The target is a response regulator from Betaproteobacteria.

Target sequence: MEWPRSPTEAARQRPIRVLLVEDSPLIRKHLVALLEDSEGINVSDEVDTEAAAIAALDSNSFDAAVVDLQLREGSGFGVLQHLKRHYPDVLAVVLTNSNTPAMRARSLALGAHHFLDKSSEFDRVAELLEALR

Starting binder sequence: SRPPLTPEQREADARLSEELRERFRRVYAENSRDEALAILFDAARASGGMRVVRLTFLAVMEVMEELAQ

A model of the two together, with the target as the first chain:
């Protein structure tokens, strides 16, 4: 008689579902390639506005959201506020070109779990997402 | 997880990163930002493994941060 795999082992093997919130189509396409290079990561939705990010969060399940603060319409701050209020179990990772103390402080106050600079800290994004597995 | 880079690999990455930054600056001087992004990102995806894709992203983001001041 073979025992089924434990729920913990099954959960660890499923992909981490990621919402990517980024306004540049070219940067977004490149980020998807980089994030999905990790075997356990799936960018299941990509959006470029605050409203679209909120709609995606309300319609689908995610393990994490990777959020740029500057968006085509709205801001990443609105996305963070929605996550904190309605989806506190979703890992909120800010990934942005704007690494100022004010942006960091506001992001963290709005519930960001991590605040990362695109140019120097991108490698940490994959590590944080893989740790969810 | 990935194994740590050797000193030779770190030095090679540093040299390639500087070359990619210089290339992006040259391409950006002659093109719009979106055109320059497309040129560098498409070349990285077409010609390199994921190492080149990653280093190109970091180089481009670093130059864009510098230019935004």
């Amino acid at each position: 008689m073979e025992w089924p795999r434990s729920p913990t082992e099954a959960a660890r093997q499923r992909p981490i579902r990621v919402l990517l919130v980024e306004d540049s189509p070219l940067i977004r396409k490149h980020l998807v390639a980089l994030l999905e290079d990790s075997e356990g990561i799936n960018v299941s939705d990509e959006v470029d506005t605050e409203a679209a990010a909120i709609a995606a969060l309300d319609s689908n399940s995610f393990d994490a959201a990777v959020v740029d603060l500057q968006l085509r319409e709205g801001s990443g701050f609105g996305v963070l506020q929605h996550l904190k209020r309605h989806y506190p179990d979703v890992l909120a990772v800010v990934l942005t070109n704007s690494n100022t103390p004010a942006m960091r402080a506001r992001s963290l106050a709005l519930g960001a779990h991590h605040f990362l600079d695109k140019s120097s800290e991108f490698d940490r994004v994959a590590e944080l997402l893989e740790a969810l597995r | 997880s990935r194994p740590p880079l050797t000193p030779e690999q770190r030095e090679a990455d540093a040299r390639l990163s500087e070359e990619l930054r210089e290339r992006f600056r040259r391409v950006y001087a002659e093109n719009s930002r979106d055109e320059a992004l497309a040129i560098l990102f498409d070349a990285a995806r077409a010609s390199g493994g994921m190492r080149v894709v990653r280093l190109t992203f970091l180089a481009v983001m670093e130059v864009m941060e510098e230019l935004a001041q």

All structures and outcomes described here are computed predictions, and none has been measured.

Round 1 makes the swap V53H in the binder's third helix, and the variant scores below its parent, the best design so far. Val53 lies against the target's His30 and Leu34, with a backbone hydrogen bond to His30. Histidine still touches both and also hydrogen bonds to His30, but the binder's second helix loosens: Ala38 loses the target's Leu26, and Phe41 loses the target's Leu26 and Ile27. The ring may take up more room than this spot allows.

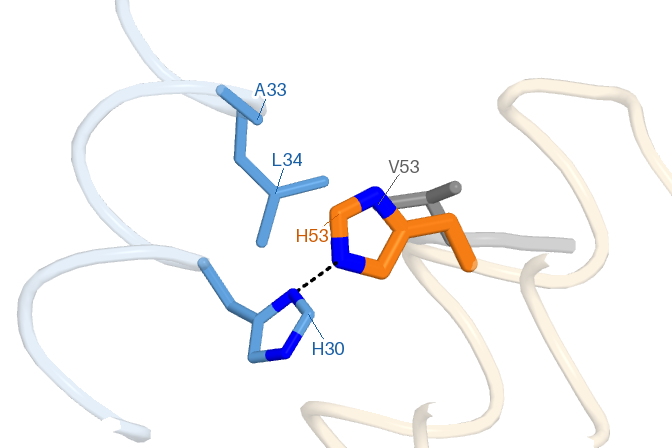
V53H beside the target's His30, Ala33 and Leu34, with the old side chain in gray, the new one in orange and target residues in blue. Only one of the repeated predictions is pictured each time, with dashes for its possible hydrogen bonds; some don't hold up in repeat predictions, and the text doesn't count them.

In round 2, R54G, one residue further along, scores far below the parent. Arg54 rests on the target's Leu34, whereas the glycine variant cannot be placed reliably on the target. Glycine removes the side chain and tends to destabilize helices, and either effect could contribute.

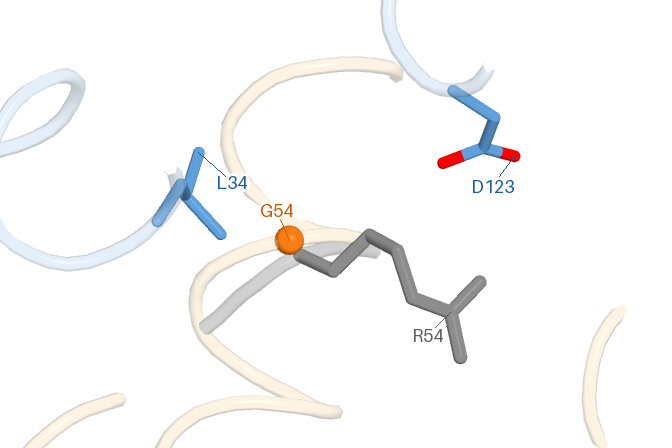
R54G laid onto the parent's pose, near the target's Leu34 and Asp123.

Round 3 tries F41L in the binder's second helix and scores far below the parent. The ring of Phe41 spans the target's Leu26, Ile27 and His30. With leucine, no dependable complex is predicted. Both residues are hydrophobic, so the likely loss is the breadth and reach of the aromatic ring.

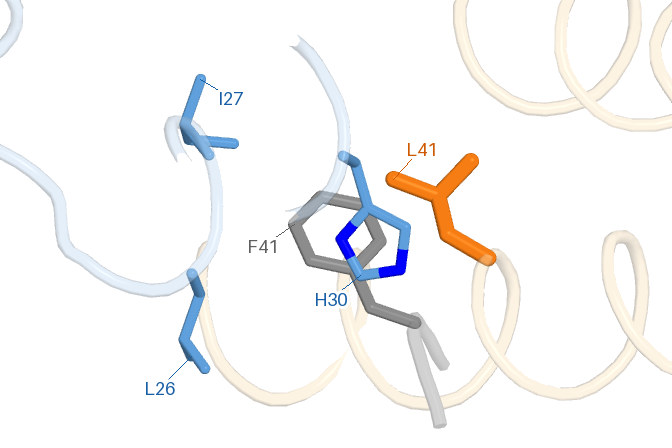
F41L with the target's Leu26, Ile27 and His30.

Round 4 combines V53N and F57M in the third helix, and the pair scores far below the parent. Val53 covers the target's His30 and Leu34, while Phe57 sits among the target's His30, Leu31, Leu34 and Phe122. The variant has no clear docking position. A polar amide and a flexible thioether may fit this largely nonpolar surface poorly, but their effects cannot be separated.

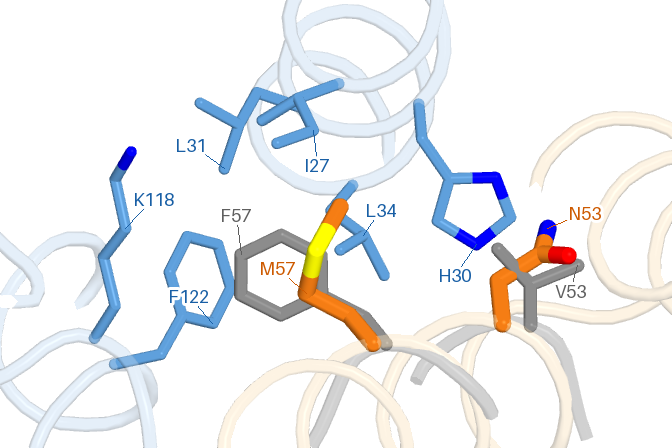
V53N and F57M laid onto the parent's pose, among the target's Ile27, His30, Leu31, Leu34, Lys118 and Phe122.

M50R and M61I, both in the third helix, come together in round 5 and score far below the parent. Met50 lies across the target's Leu34 and Asp37, and Met61 reaches the target's Ile27, Lys118 and Ser119. The new complex is too uncertain for its contacts to be read. One swap adds charge and the other a branch near the backbone, so either might spoil the fit of a pliable methionine.

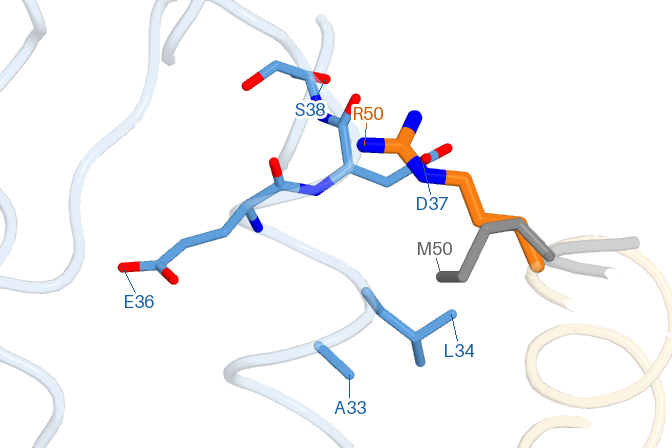
M50R laid onto the parent's pose, near the target's Ala33, Leu34, Glu36 and Asp37.

With F41R in round 6, the design scores far below the parent. Arginine brings a charged group to where the second helix's Phe41 covers the target's Leu26, Ile27 and His30, and no convincing arrangement emerges. Taken with the leucine result, this suggests that the patch favors a side chain that is both broad and nonpolar.

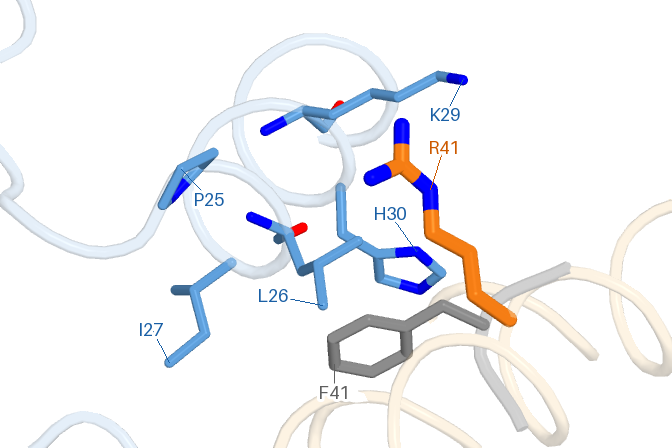
F41R laid onto the parent's pose, facing the target's Leu26, Ile27, Lys29 and His30.

Round 7 tests M50K alone, which scores far below the parent. Met50 touches the target's Leu34 and Asp37, and lysine could in principle pair with the aspartate, yet the variant finds no settled position. Nonpolar cover for the target's Leu34 probably matters more here than a possible salt bridge.

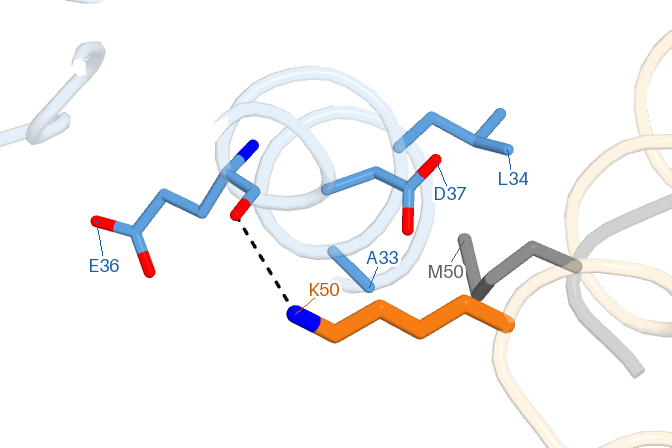
M50K near the target's Ala33, Leu34, Glu36 and Asp37.

Round 8 makes the swap E65K near the end of the third helix, and it scores far above the parent. Glu65 hydrogen bonds to the target's Ser119 but holds a negative charge close to the target's Asp117. Lysine keeps a hydrogen bond to that serine and forms a salt bridge with the aspartate, while the binder's Phe57 gains contact with the target's Lys118. Turning repulsion into attraction is the most likely explanation. The E65K design becomes the parent.

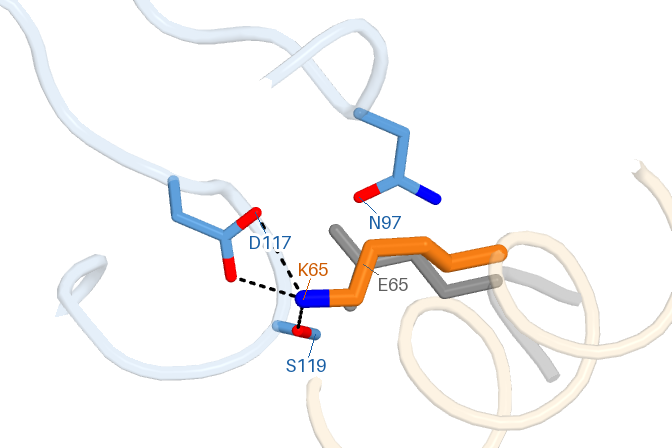
E65K with the target's Asn97, Asp117 and Ser119.

In round 9, L58S in the third helix scores about level with the parent. Leu58 leans on the target's Ser119, whereas the new serine hydrogen bonds to the backbone of that loop residue. Elsewhere, the binder's Leu37 loses touch with the target's Ile27. The polar contact seems roughly to offset the lost packing, and Leu58 stays.

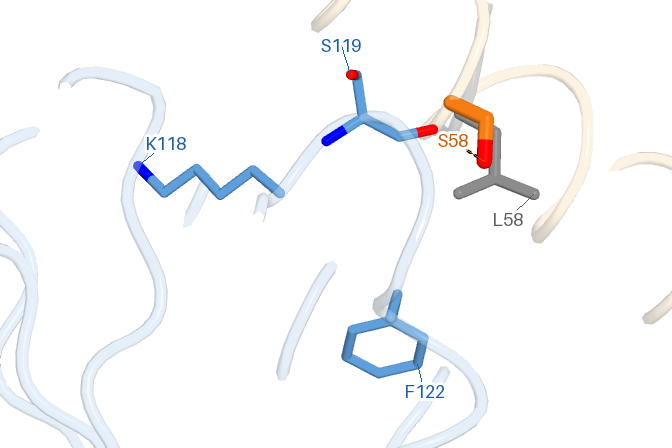
L58S beside the target's Lys118, Ser119 and Phe122.

Round 10 brings M50H, which scores far below the parent. Histidine keeps methionine's contact with the target's Asp37 but gives up the target's Leu34. In the binder's second helix, Ala38, Phe41 and Arg45 also lose the target's Leu26, Ile27 and Lys29, respectively. As with lysine and arginine, a more polar side chain appears a poor substitute for Met50, which may help seat both helices.

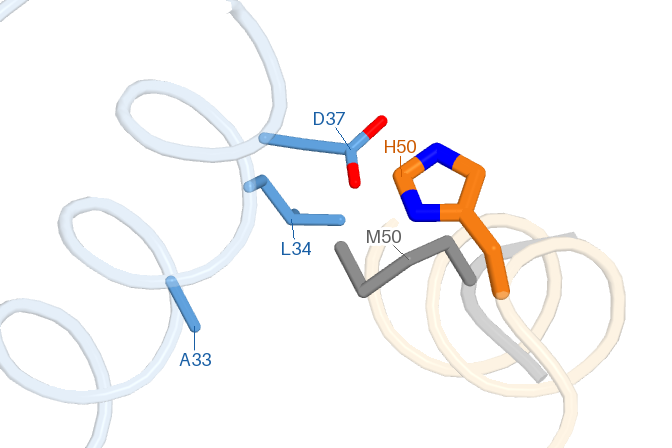
M50H with the target's Ala33, Leu34 and Asp37.

The swap in round 11 is R54H, and it scores below the parent. In this parent, Arg54 both rests on the target's Leu34 and forms a salt bridge with the target's Asp123. Histidine retains the leucine contact but offers the aspartate only a hydrogen bond, and a new contact between the binder's Met64 and the target's Ile27 does not make up the difference. A long, positively charged side chain probably serves better than a short, mostly neutral ring.

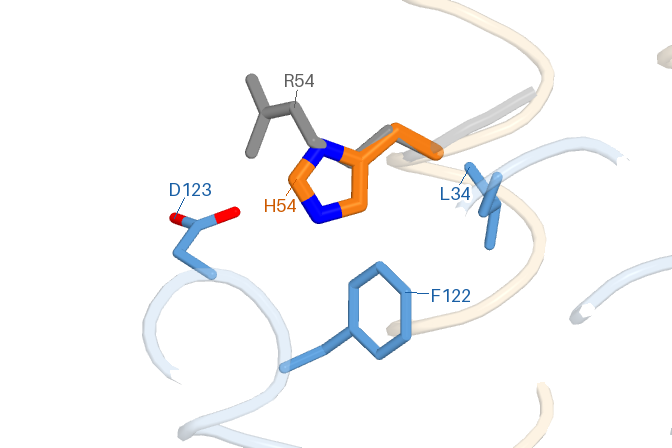
R54H near the target's Leu34, Phe122 and Asp123.

Round 12 places L37W in the second helix, and the result scores far below the parent. The binder's Leu37 nestles against the target's Leu26 and Ile27, but the tryptophan variant yields no trustworthy complex. Although the indole is largely hydrophobic, it may be too bulky for the space.

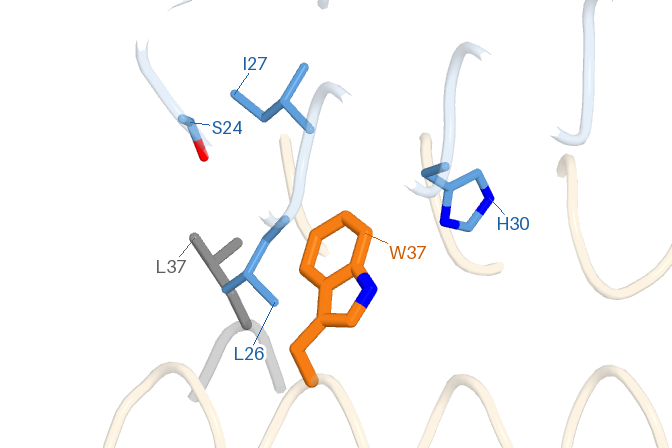
L37W with the target's Ser24, Leu26, Ile27 and His30.

V53S, in round 13, scores above the parent. Serine preserves the backbone hydrogen bond to the target's His30 while giving up valine's packing against the target's His30 and Leu34. The binder's Arg45 and Arg54 also stop touching the target's Lys29 and Leu34, respectively, and its Met64 gains the target's Ile27. These contacts do not readily explain the gain. A smaller residue may let the helix settle more comfortably, which would agree with the histidine result and the asparagine-containing pair. V53S joins E65K in the parent.

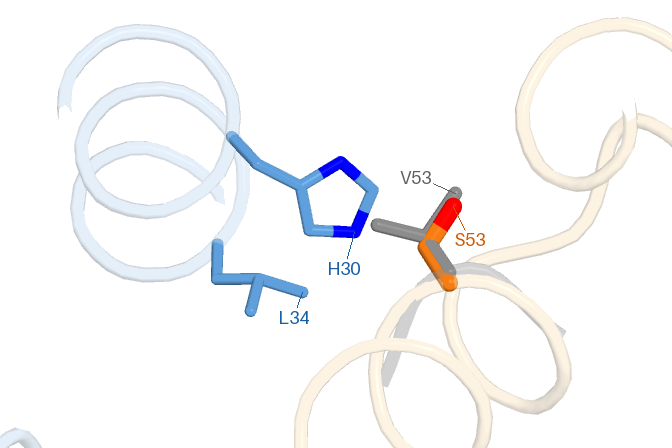
V53S beside the target's His30 and Leu34.

Round 14 tries M61R in the third helix, and the variant scores far below the parent. Met61 fits among the target's Ile27, Lys118 and Ser119 and makes a backbone hydrogen bond with the target's Asn97. With arginine, the binder's placement becomes uncertain. Partly burying a positive charge between an isoleucine and a lysine is plausibly costly, even with the target's Asp117 nearby.

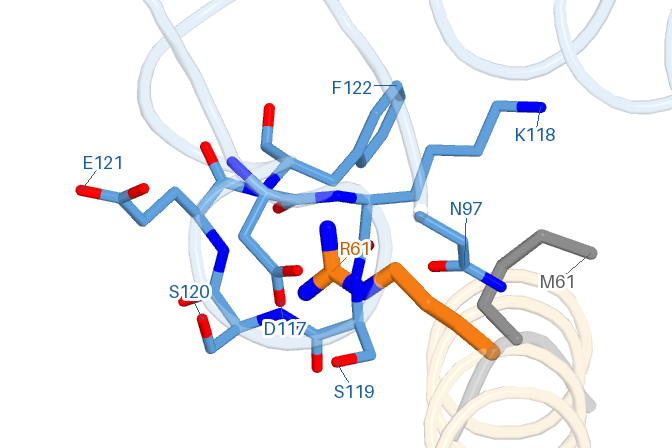
M61R laid onto the parent's pose, near the target's Asn97, Asp117, Lys118, Ser119 and Phe122.

Round 15 pairs Y28F in the first helix with G49S in the loop before the third, and together they score above the parent. Neither binder position touches the target consistently, before or after, so the contacts offer no explanation. Removing the tyrosine hydroxyl might improve the binder's own packing, and replacing glycine might stiffen the loop, but neither swap can be credited alone. Both are carried forward.

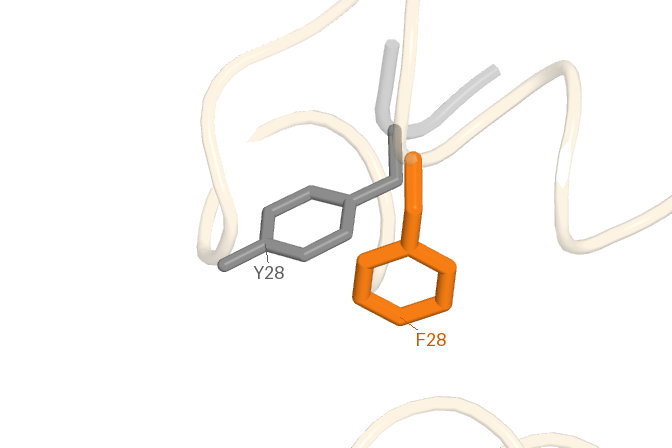
Y28F in the binder, with no target residue close enough to be drawn.

In round 16, A38L in the second helix scores about the same as the parent. Alanine and leucine both touch the target's Leu26, and the larger side chain finds no additional partner. The position seems to have room for extra bulk without profiting from it, and the parent keeps Ala38.

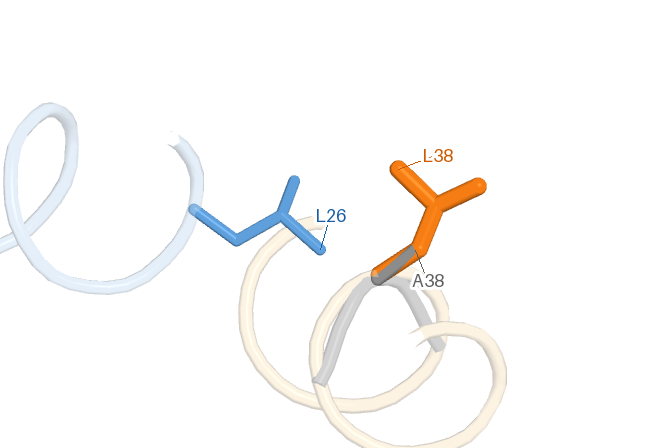
A38L next to the target's Leu26.

Round 17 makes the swap F57Y in the third helix and scores below the parent. Tyrosine keeps phenylalanine's contacts with the target's His30, Leu31, Leu34 and Phe122 but loses the target's Lys118. The binder's Leu58 also parts from the target's Ser119, while its Arg45 meets the target's Lys29. The added hydroxyl probably sits poorly in this mostly hydrophobic pocket.

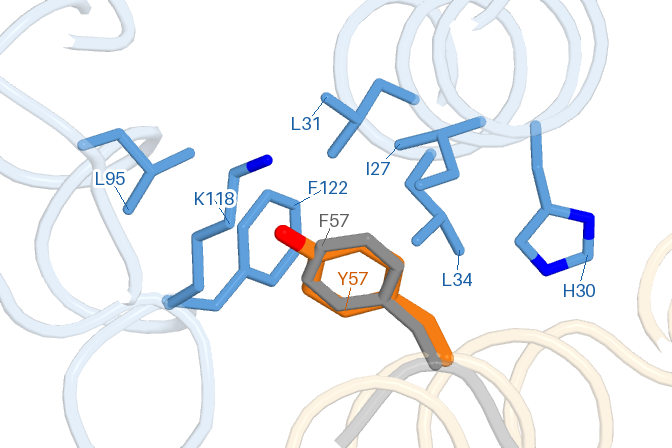
F57Y among the target's Ile27, His30, Leu31, Leu34, Leu95, Lys118 and Phe122.

Round 18 applies F41L to the current parent, and the variant scores below it. Leucine still reaches the target's Ile27 and His30 but misses the target's Leu26, which phenylalanine also covers, and the binder's Arg45 comes against the target's Lys29. The penalty is milder than in round 3, perhaps because the swaps kept since then help hold the complex in place. Phe41 remains.

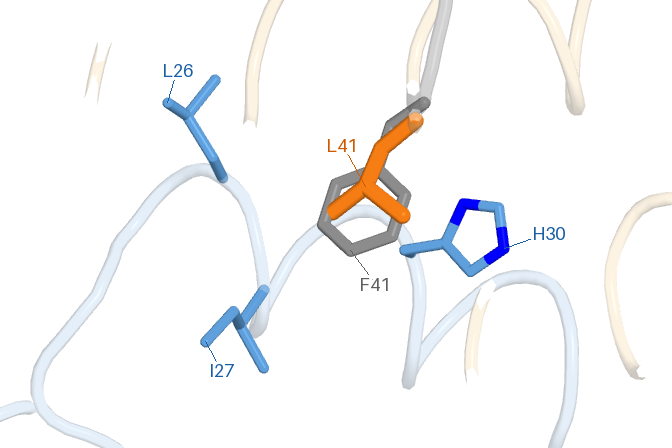
F41L in the current parent, with the target's Leu26, Ile27 and His30.

The best design overall carries Y28F, G49S, V53S and E65K. It scores far above the start, and its interface is predicted with confidence.

Final binder sequence: SRPPLTPEQREADARLSEELRERFRRVFAENSRDEALAILFDAARASGSMRVSRLTFLAVMEVMKELAQ

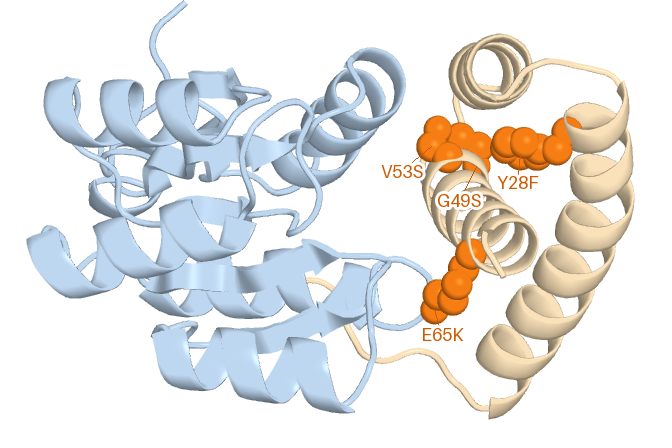
The whole final complex, with the target in pale blue, the binder in pale orange and the side chains that differ from the start as orange spheres.

Against this target, the predictions favor two binder helices presenting a closely fitted nonpolar face. The binder's Phe41 covers the target's Leu26, Ile27 and His30, and its Phe57 occupies the pocket formed by the target's His30, Leu31, Leu34, Lys118 and Phe122. Both positions do best with a plain aromatic ring. Flexible, uncharged methionines flank Phe57, with Met50 over the target's Leu34 and Met61 between the target's Ile27 and Lys118. The binder's Leu37 adds a medium-sized hydrophobic contact with the target's Leu26 and Ile27.

Positive charge is favored where it can reach an acid without displacing this core: the binder's Lys65 pairs with the target's Asp117, and its Arg54 with the target's Asp123. Binder position 53 does best with a small serine, while positions 38 and 58 tolerate the alternatives tried. The binder's Phe28 and Ser49 are favored as a pair despite lacking lasting contact with the target. The predictions argue against an acid at binder position 65, charged residues at 41, 50 or 61, a smaller side chain at 41 or 54, histidine at 50, added bulk at 37 or 53, and a hydroxyl on the ring at 57.